Fitting a Nanobody to a RelE/ParE Family Toxin

A protein surface that mixes hydrophobic and charged side chains makes two demands on a binder. Nonpolar groups need a close fit, while any polar group that loses its water needs a new partner. The helices and strand at this site, on a type II toxin-antitoxin system RelE/ParE family toxin from Jiella, present such a mixture. All structures and effects described here are computed, and none has been confirmed by experiment.

The target sequence is: MKRIVWETKALREFDEALSYLAARNEQAALALEKRISDAIALLARNSIGRPTRSAGVRQKLVLRTSYCVHYRIVGSDLVVLDVRHQRRKDPVEGS

The starting binder, a 119-residue nanobody, is: QVQLAETGGGLVQPGGARTLSCAASESIDRIYAMGWYRQAPGKPRELVAEIRVSGRTKYGDSLKGRFTISRDNAANTVNLQMNNLAPEDTALYYCNALKLPWAPPENYWGQGTQVTVSS

Folding the sequences together gives this model.
Amino acid sequence: MKRIVWETKALREFDEALSYLAARNEQAALALEKRISDAIALLARNSIGRPTRSAGVRQKLVLRTSYCVHYRIVGSDLVVLDVRHQRRKDPVEGS
Amino acid sequence: QVQLAETGGGLVQPGGARTLSCAASESIDRIYAMGWYRQAPGKPRELVAEIRVSGRTKYGDSLKGRFTISRDNAANTVNLQMNNLAPEDTALYYCNALKLPWAPPENYWGQGTQVTVSS
Repeated sequence: MKRIVWETKALREFDEALSYLAARNEQAALALEKRISDAIALLARNSIGRPTRSAGVRQKLVLRTSYCVHYRIVGSDLVVLDVRHQRRKDPVEGS
Repeated sequence: QVQLAETGGGLVQPGGARTLSCAASESIDRIYAMGWYRQAPGKPRELVAEIRVSGRTKYGDSLKGRFTISRDNAANTVNLQMNNLAPEDTALYYCNALKLPWAPPENYWGQGTQVTVSS
């Protein structure tokens, strides 16, 4: 199982997204947090994300959410690069 | 392993002010949330203040706006400014670092620093 490492920007942006959602629906924010954390834990055991246009960057759409995790494997680390809400016209693959 | 060192505790007169500081062994920019908790004898540990890496803060309900948490990136510390202290603020104050809130959570505590508002 790889060690999970978050880039500072990714951690900050996801905290902002969770805070925004919690202000409107705390139950939904808790569910999102759990789904994202579970997805990242599974990726740390087995990197099942898809490749992207950026070399070494992989992506995983998190089931039952509109969020996609971008990450990179660096030795024994799974590095979370961002966790973003996917808009219809702005897919995470190209961002 | 994040190591936390609290400073700034001690004896203070009622109405006085005091700043607690928590130095972290890793860059605080890589720690999801840091904060202060306190525990008075015979009472459960309670949240005093938390500051997230985004800069967002949260305060315990019992503080009546007398406490302010801030980050000092140059010193790599998280500071708690306590104003208008009263005997009910007497407690052991703990620094906490939640480096990763998710899978698996990485949560670290300092030894605590005693703040005593004189009787």

Residues are numbered sequentially along each chain, with no antibody numbering scheme. Every swap is made in the binder, and each variant is compared with the current lead, the best design up to that point. The starting nanobody is the first lead. It has no reliable modelled position on the toxin, so its contacts cannot be assigned.

The first variant, R30->W, replaces a positive charge in CDR1 with a large aromatic ring. Its predicted effect on binding is to reduce it, and the swap is dropped. The variant has no dependable pose either, so the loss cannot be traced to a contact.

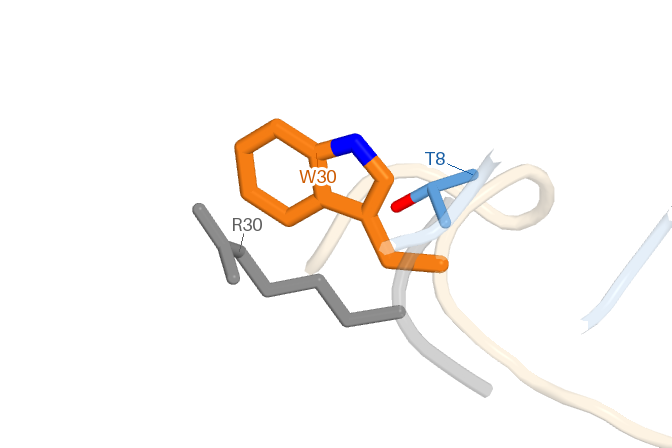
R30->W near target T8, with the old side chain in gray, the new one in orange and target residues in blue. Throughout, dashed lines are the polar contacts of just the one model drawn; a bond that most other predictions lack is treated as absent in the text.

Next door, D29->N turns an acid with no known partner into a neutral amide of similar shape. With this swap, the toxin is expected to find the nanobody an essentially unchanged partner. The pose remains uncertain, and D29 stays.

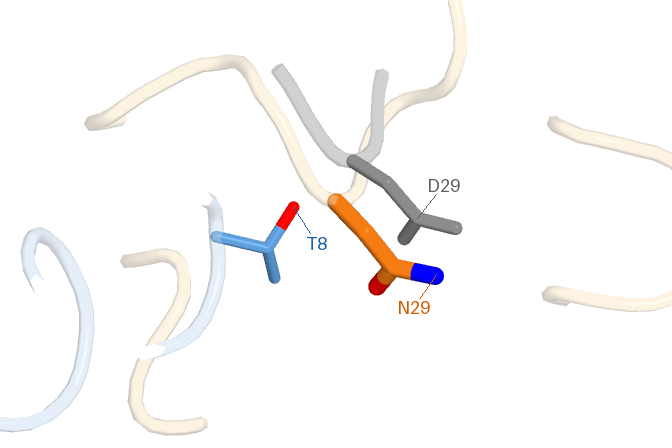
D29->N, shown with target T8.

In CDR2, S54->K exchanges a small hydroxyl side chain, also without assigned contacts, for a long cationic one. The swap compromises predicted affinity and is discarded. No trustworthy complex emerges, although the result suggests that adding positive charge here is no simple route to the toxin's acidic residues.

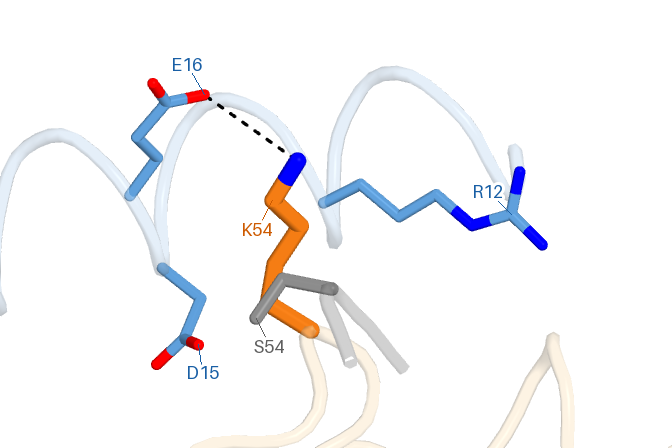
S54->K, shown with target R12, D15 and E16.

R56->T removes a positive charge from the same loop and shortens the side chain. It does essentially nothing to modelled binding, so R56 is retained. Neither design is placed with confidence, which makes this a weak test of what the arginine could do in a settled interface.

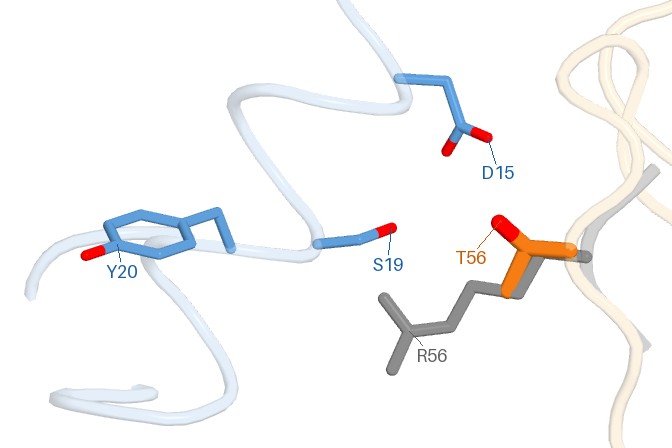
R56->T, shown with target D15, S19 and Y20.

In CDR3, W102->F trades tryptophan, whose partners are undetermined, for a smaller aromatic residue. The toxin is predicted to hold this variant about as well as the current lead, and the swap is not adopted. Neither ring gives a defined binding mode.

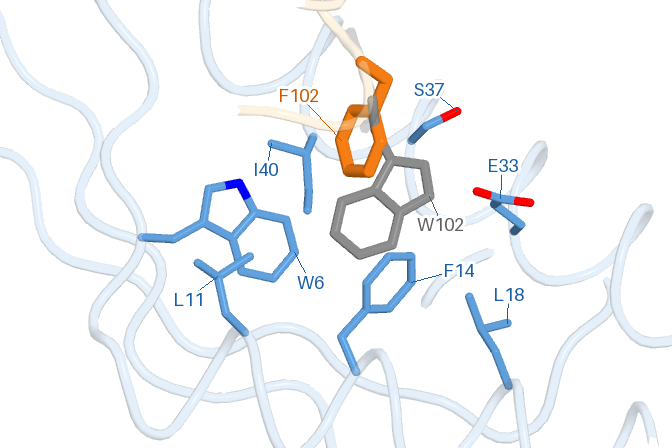
W102->F, shown with target W6, L11, F14, L18, E33, S37 and I40.

S54->F returns to the CDR2 serine and puts a bulky hydrophobic ring in its place. Computed affinity falls, and the serine stays. There is still no reliable pose, but lysine and phenylalanine have little in common except being much larger than serine, so limited room is a reasonable inference.

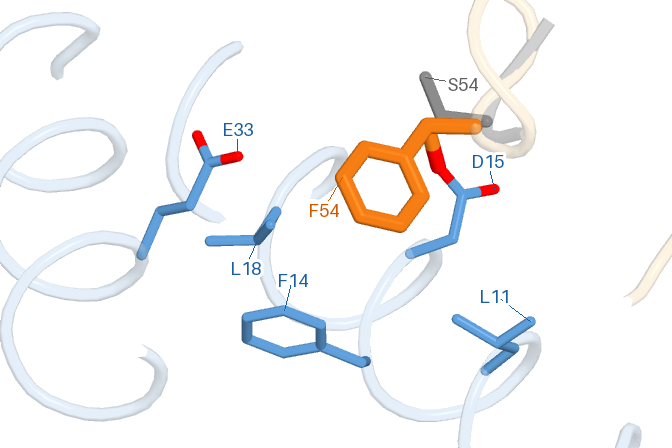
S54->F, with the old binder laid onto the new pose and target L11, F14, D15, L18 and E33 drawn.

Y32->E replaces a CDR1 tyrosine, as yet without assigned contacts, with a flexible acid. This variant is predicted to bind more weakly and is set aside. The loss of the ring or the added charge could be responsible, and an uncertain pose cannot distinguish between them.

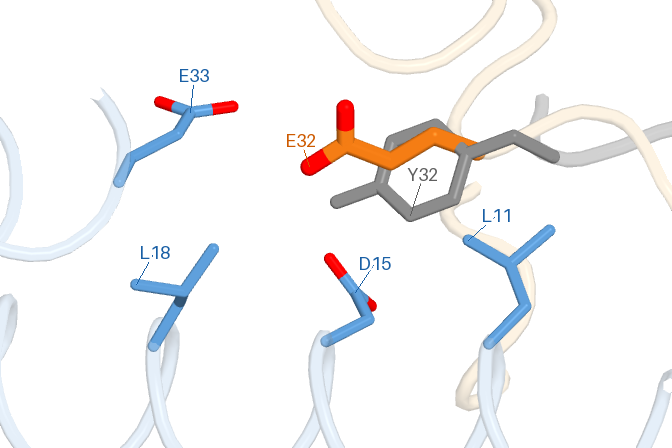
Y32->E, shown with target L11, D15, L18 and E33.

I31->F keeps the neighboring position hydrophobic but exchanges a branched side chain for a flat, larger one. In the prediction, the toxin finds this partner neither tighter nor looser. No contacts can be established for either residue, and I31 remains.

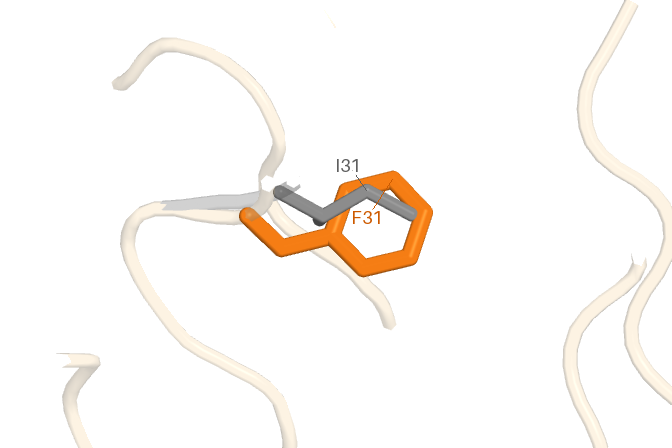
I31->F, with no target residue close enough to be drawn.

R52->L substitutes a nonpolar side chain for a CDR2 arginine whose partners are unresolved. The swap lowers predicted affinity and is rejected. Leucine cannot form the arginine's salt bridges or side-chain hydrogen bonds, which may matter, but the variant offers no credible complex in which to check.

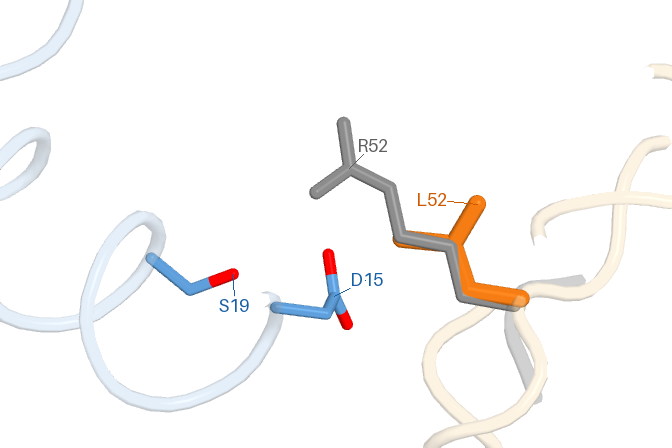
R52->L, shown with target D15 and S19.

W102->G removes the CDR3 tryptophan's side chain altogether. The predicted effect on binding is a large improvement, and this variant becomes the current lead. The nanobody now takes up a defined position on the toxin, where G102 only grazes target S37.

So slight a contact is unlikely to account for the gain. Since phenylalanine here changes little, a plausible reading is that either aromatic ring obstructs the approach of the loop. Glycine may also allow a backbone turn that is difficult for other residues. On either reading, the benefit comes from letting the rest of the binder fit.

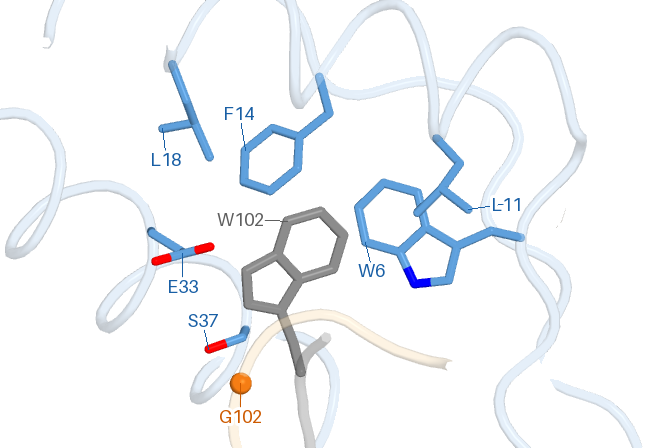
W102->G, shown with target W6, L11, F14, L18, E33 and S37.

On this new background, L100->E puts an acid in place of a CDR3 leucine that packs against target I4. The toxin is expected to bind the variant about as tightly as the current lead, so L100 stays. The glutamate rests against target W6 and hydrogen bonds to its backbone. That polar bond may roughly repay the lost leucine contact and the cost of drawing a charge out of water.

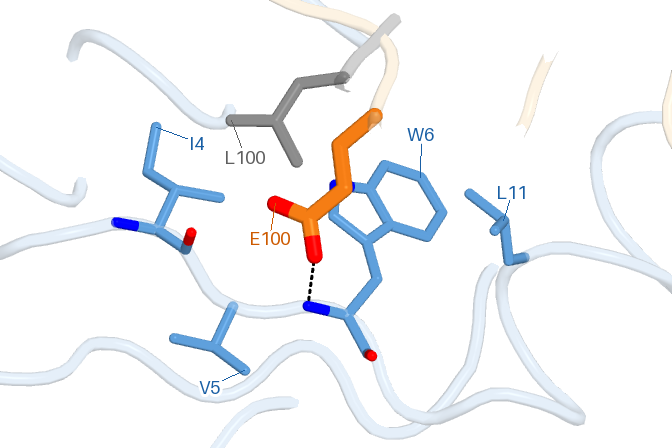
L100->E, shown with target I4, V5, W6 and L11.

I31->V removes one methylene group from a CDR1 residue that just brushes target L11. Predicted affinity drops sharply, and the swap is discarded. The valine still brushes L11, and the binder even gains packing between its Y32 and target F14 and between its L100 and target W6. The contacts therefore do not explain the loss. Isoleucine may help support the shape of CDR1, though that is conjecture, and the neutral phenylalanine swap, made before there was a defined pose, says little about it.

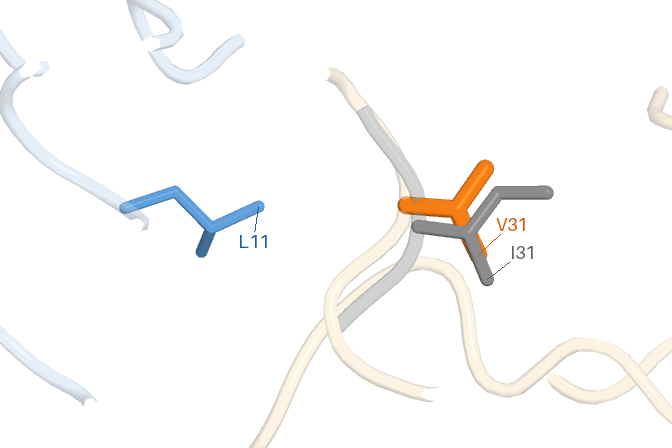
I31->V, shown with target L11.

A103->N introduces an amide at a CDR3 alanine that lightly touches target S37, D38 and A41. Modelled binding is essentially unaffected, and the alanine is kept. The asparagine retains only a faint contact with A41, while binder L100 gains packing on target W6. Position 103 probably lies at the rim of the interface, where a polar group can remain in water at little cost.

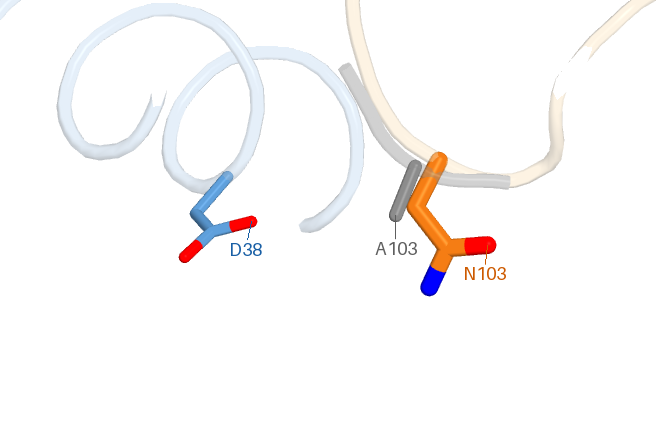
A103->N, shown with target D38.

P101->N replaces a CDR3 proline that packs against the target's hydrophobic W6, L11 and F14. The toxin is predicted to find this nanobody a tighter partner, and it becomes the current lead, carrying W102->G/P101->N. The asparagine itself makes only a glancing contact with target I4. Its neighbor L100, however, now packs on target W6 and L11 and forms a backbone hydrogen bond to W6.

Proline restricts backbone rotation and has no amide hydrogen to donate. Removing it probably lets the loop settle along the target strand, with leucine taking over much of the hydrophobic patch. A residue can thus make good contacts and still hold its neighbors in a less favorable arrangement.

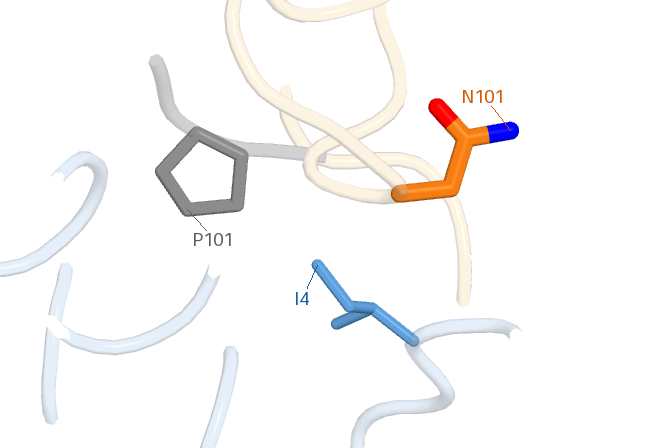
P101->N, with the old binder laid onto the new pose and target I4 drawn.

S54->A removes the hydroxyl from the CDR2 serine. In the current lead, this serine hydrogen bonds to target D15 and S19, makes a further bond to D15 through its backbone, and packs against D15 and E16. The swap boosts predicted affinity and is carried forward into a new lead.

Alanine gives up the side-chain hydrogen bonds but keeps the backbone bond and the packing. In addition, binder V53 gains a backbone hydrogen bond to target D15, and binder Y32 packs on target F14. The hydroxyl's bonds may have been worth little more than those it makes with water, and the smaller residue may let CDR2 sit more snugly. This would also fit the predicted losses with lysine and phenylalanine, although those come from designs without a reliable pose.

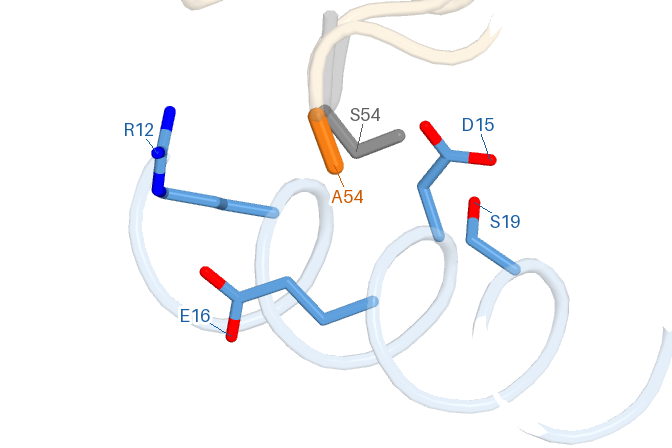
S54->A, shown with target R12, D15, E16 and S19.

D29->E lengthens a CDR1 acid that lies in marginal contact with target T8 and L11. The variant does essentially nothing to predicted binding, and D29 is retained. Glutamate makes the same light contacts. Together with the neutral asparagine swap, this suggests a peripheral position that is tolerant of small changes in length and charge.

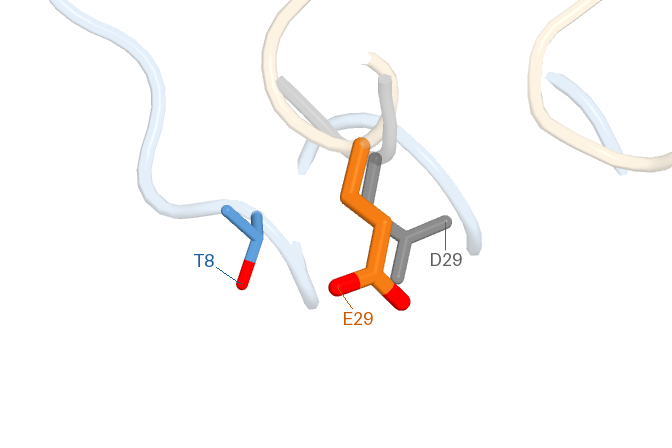
D29->E, shown with target T8.

The best design overall is W102->G/P101->N/S54->A. It is predicted to bind far better than the starting nanobody, and its interface is modelled with confidence.

Its sequence is: QVQLAETGGGLVQPGGARTLSCAASESIDRIYAMGWYRQAPGKPRELVAEIRVAGRTKYGDSLKGRFTISRDNAANTVNLQMNNLAPEDTALYYCNALKLNGAPPENYWGQGTQVTVSS

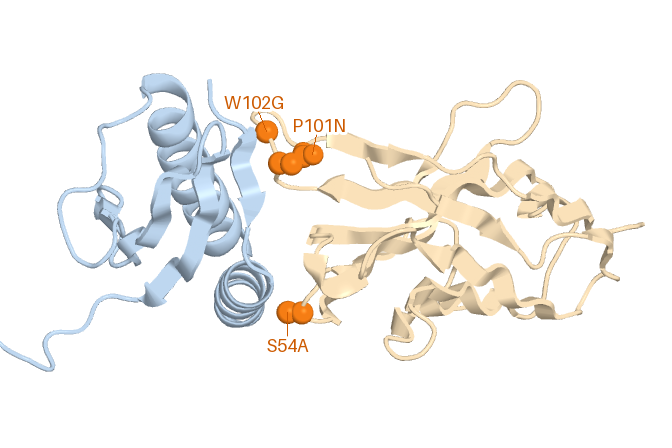
The whole final complex, with the target in pale blue, the binder in pale orange and the side chains that differ from the start as orange spheres.

The predictions favor a binder that covers the toxin's hydrophobic patch and pairs up the acids beside it. Leucine at binder position 100 packs on target W6, L11 and F14, while an aromatic ring at 32 lies against L11, F14 and D15 and hydrogen bonds to E33. Binder R52 forms a salt bridge with target E33, and R56 forms one with D15 while also contacting S19 and A22. The support for R52 is firmer, since replacing R56 made little difference in the starting design.

Backbone contacts complete the modelled interface. Binder V53 and A54 both hydrogen bond to target D15 through their main chains, L100 does so to W6, and N101 pairs backbone to backbone with I4. The predictions accordingly favor a small side chain at 54, asparagine over proline at 101, and glycine at 102, with more latitude at 29 and 103. They disfavor aromatic rings at 102, bulk at 54, tryptophan at 30, an acid at 32, leucine at 52 and the shortening of I31 to valine. Above all, this target appears to want loops that have the room and freedom to lie close against it.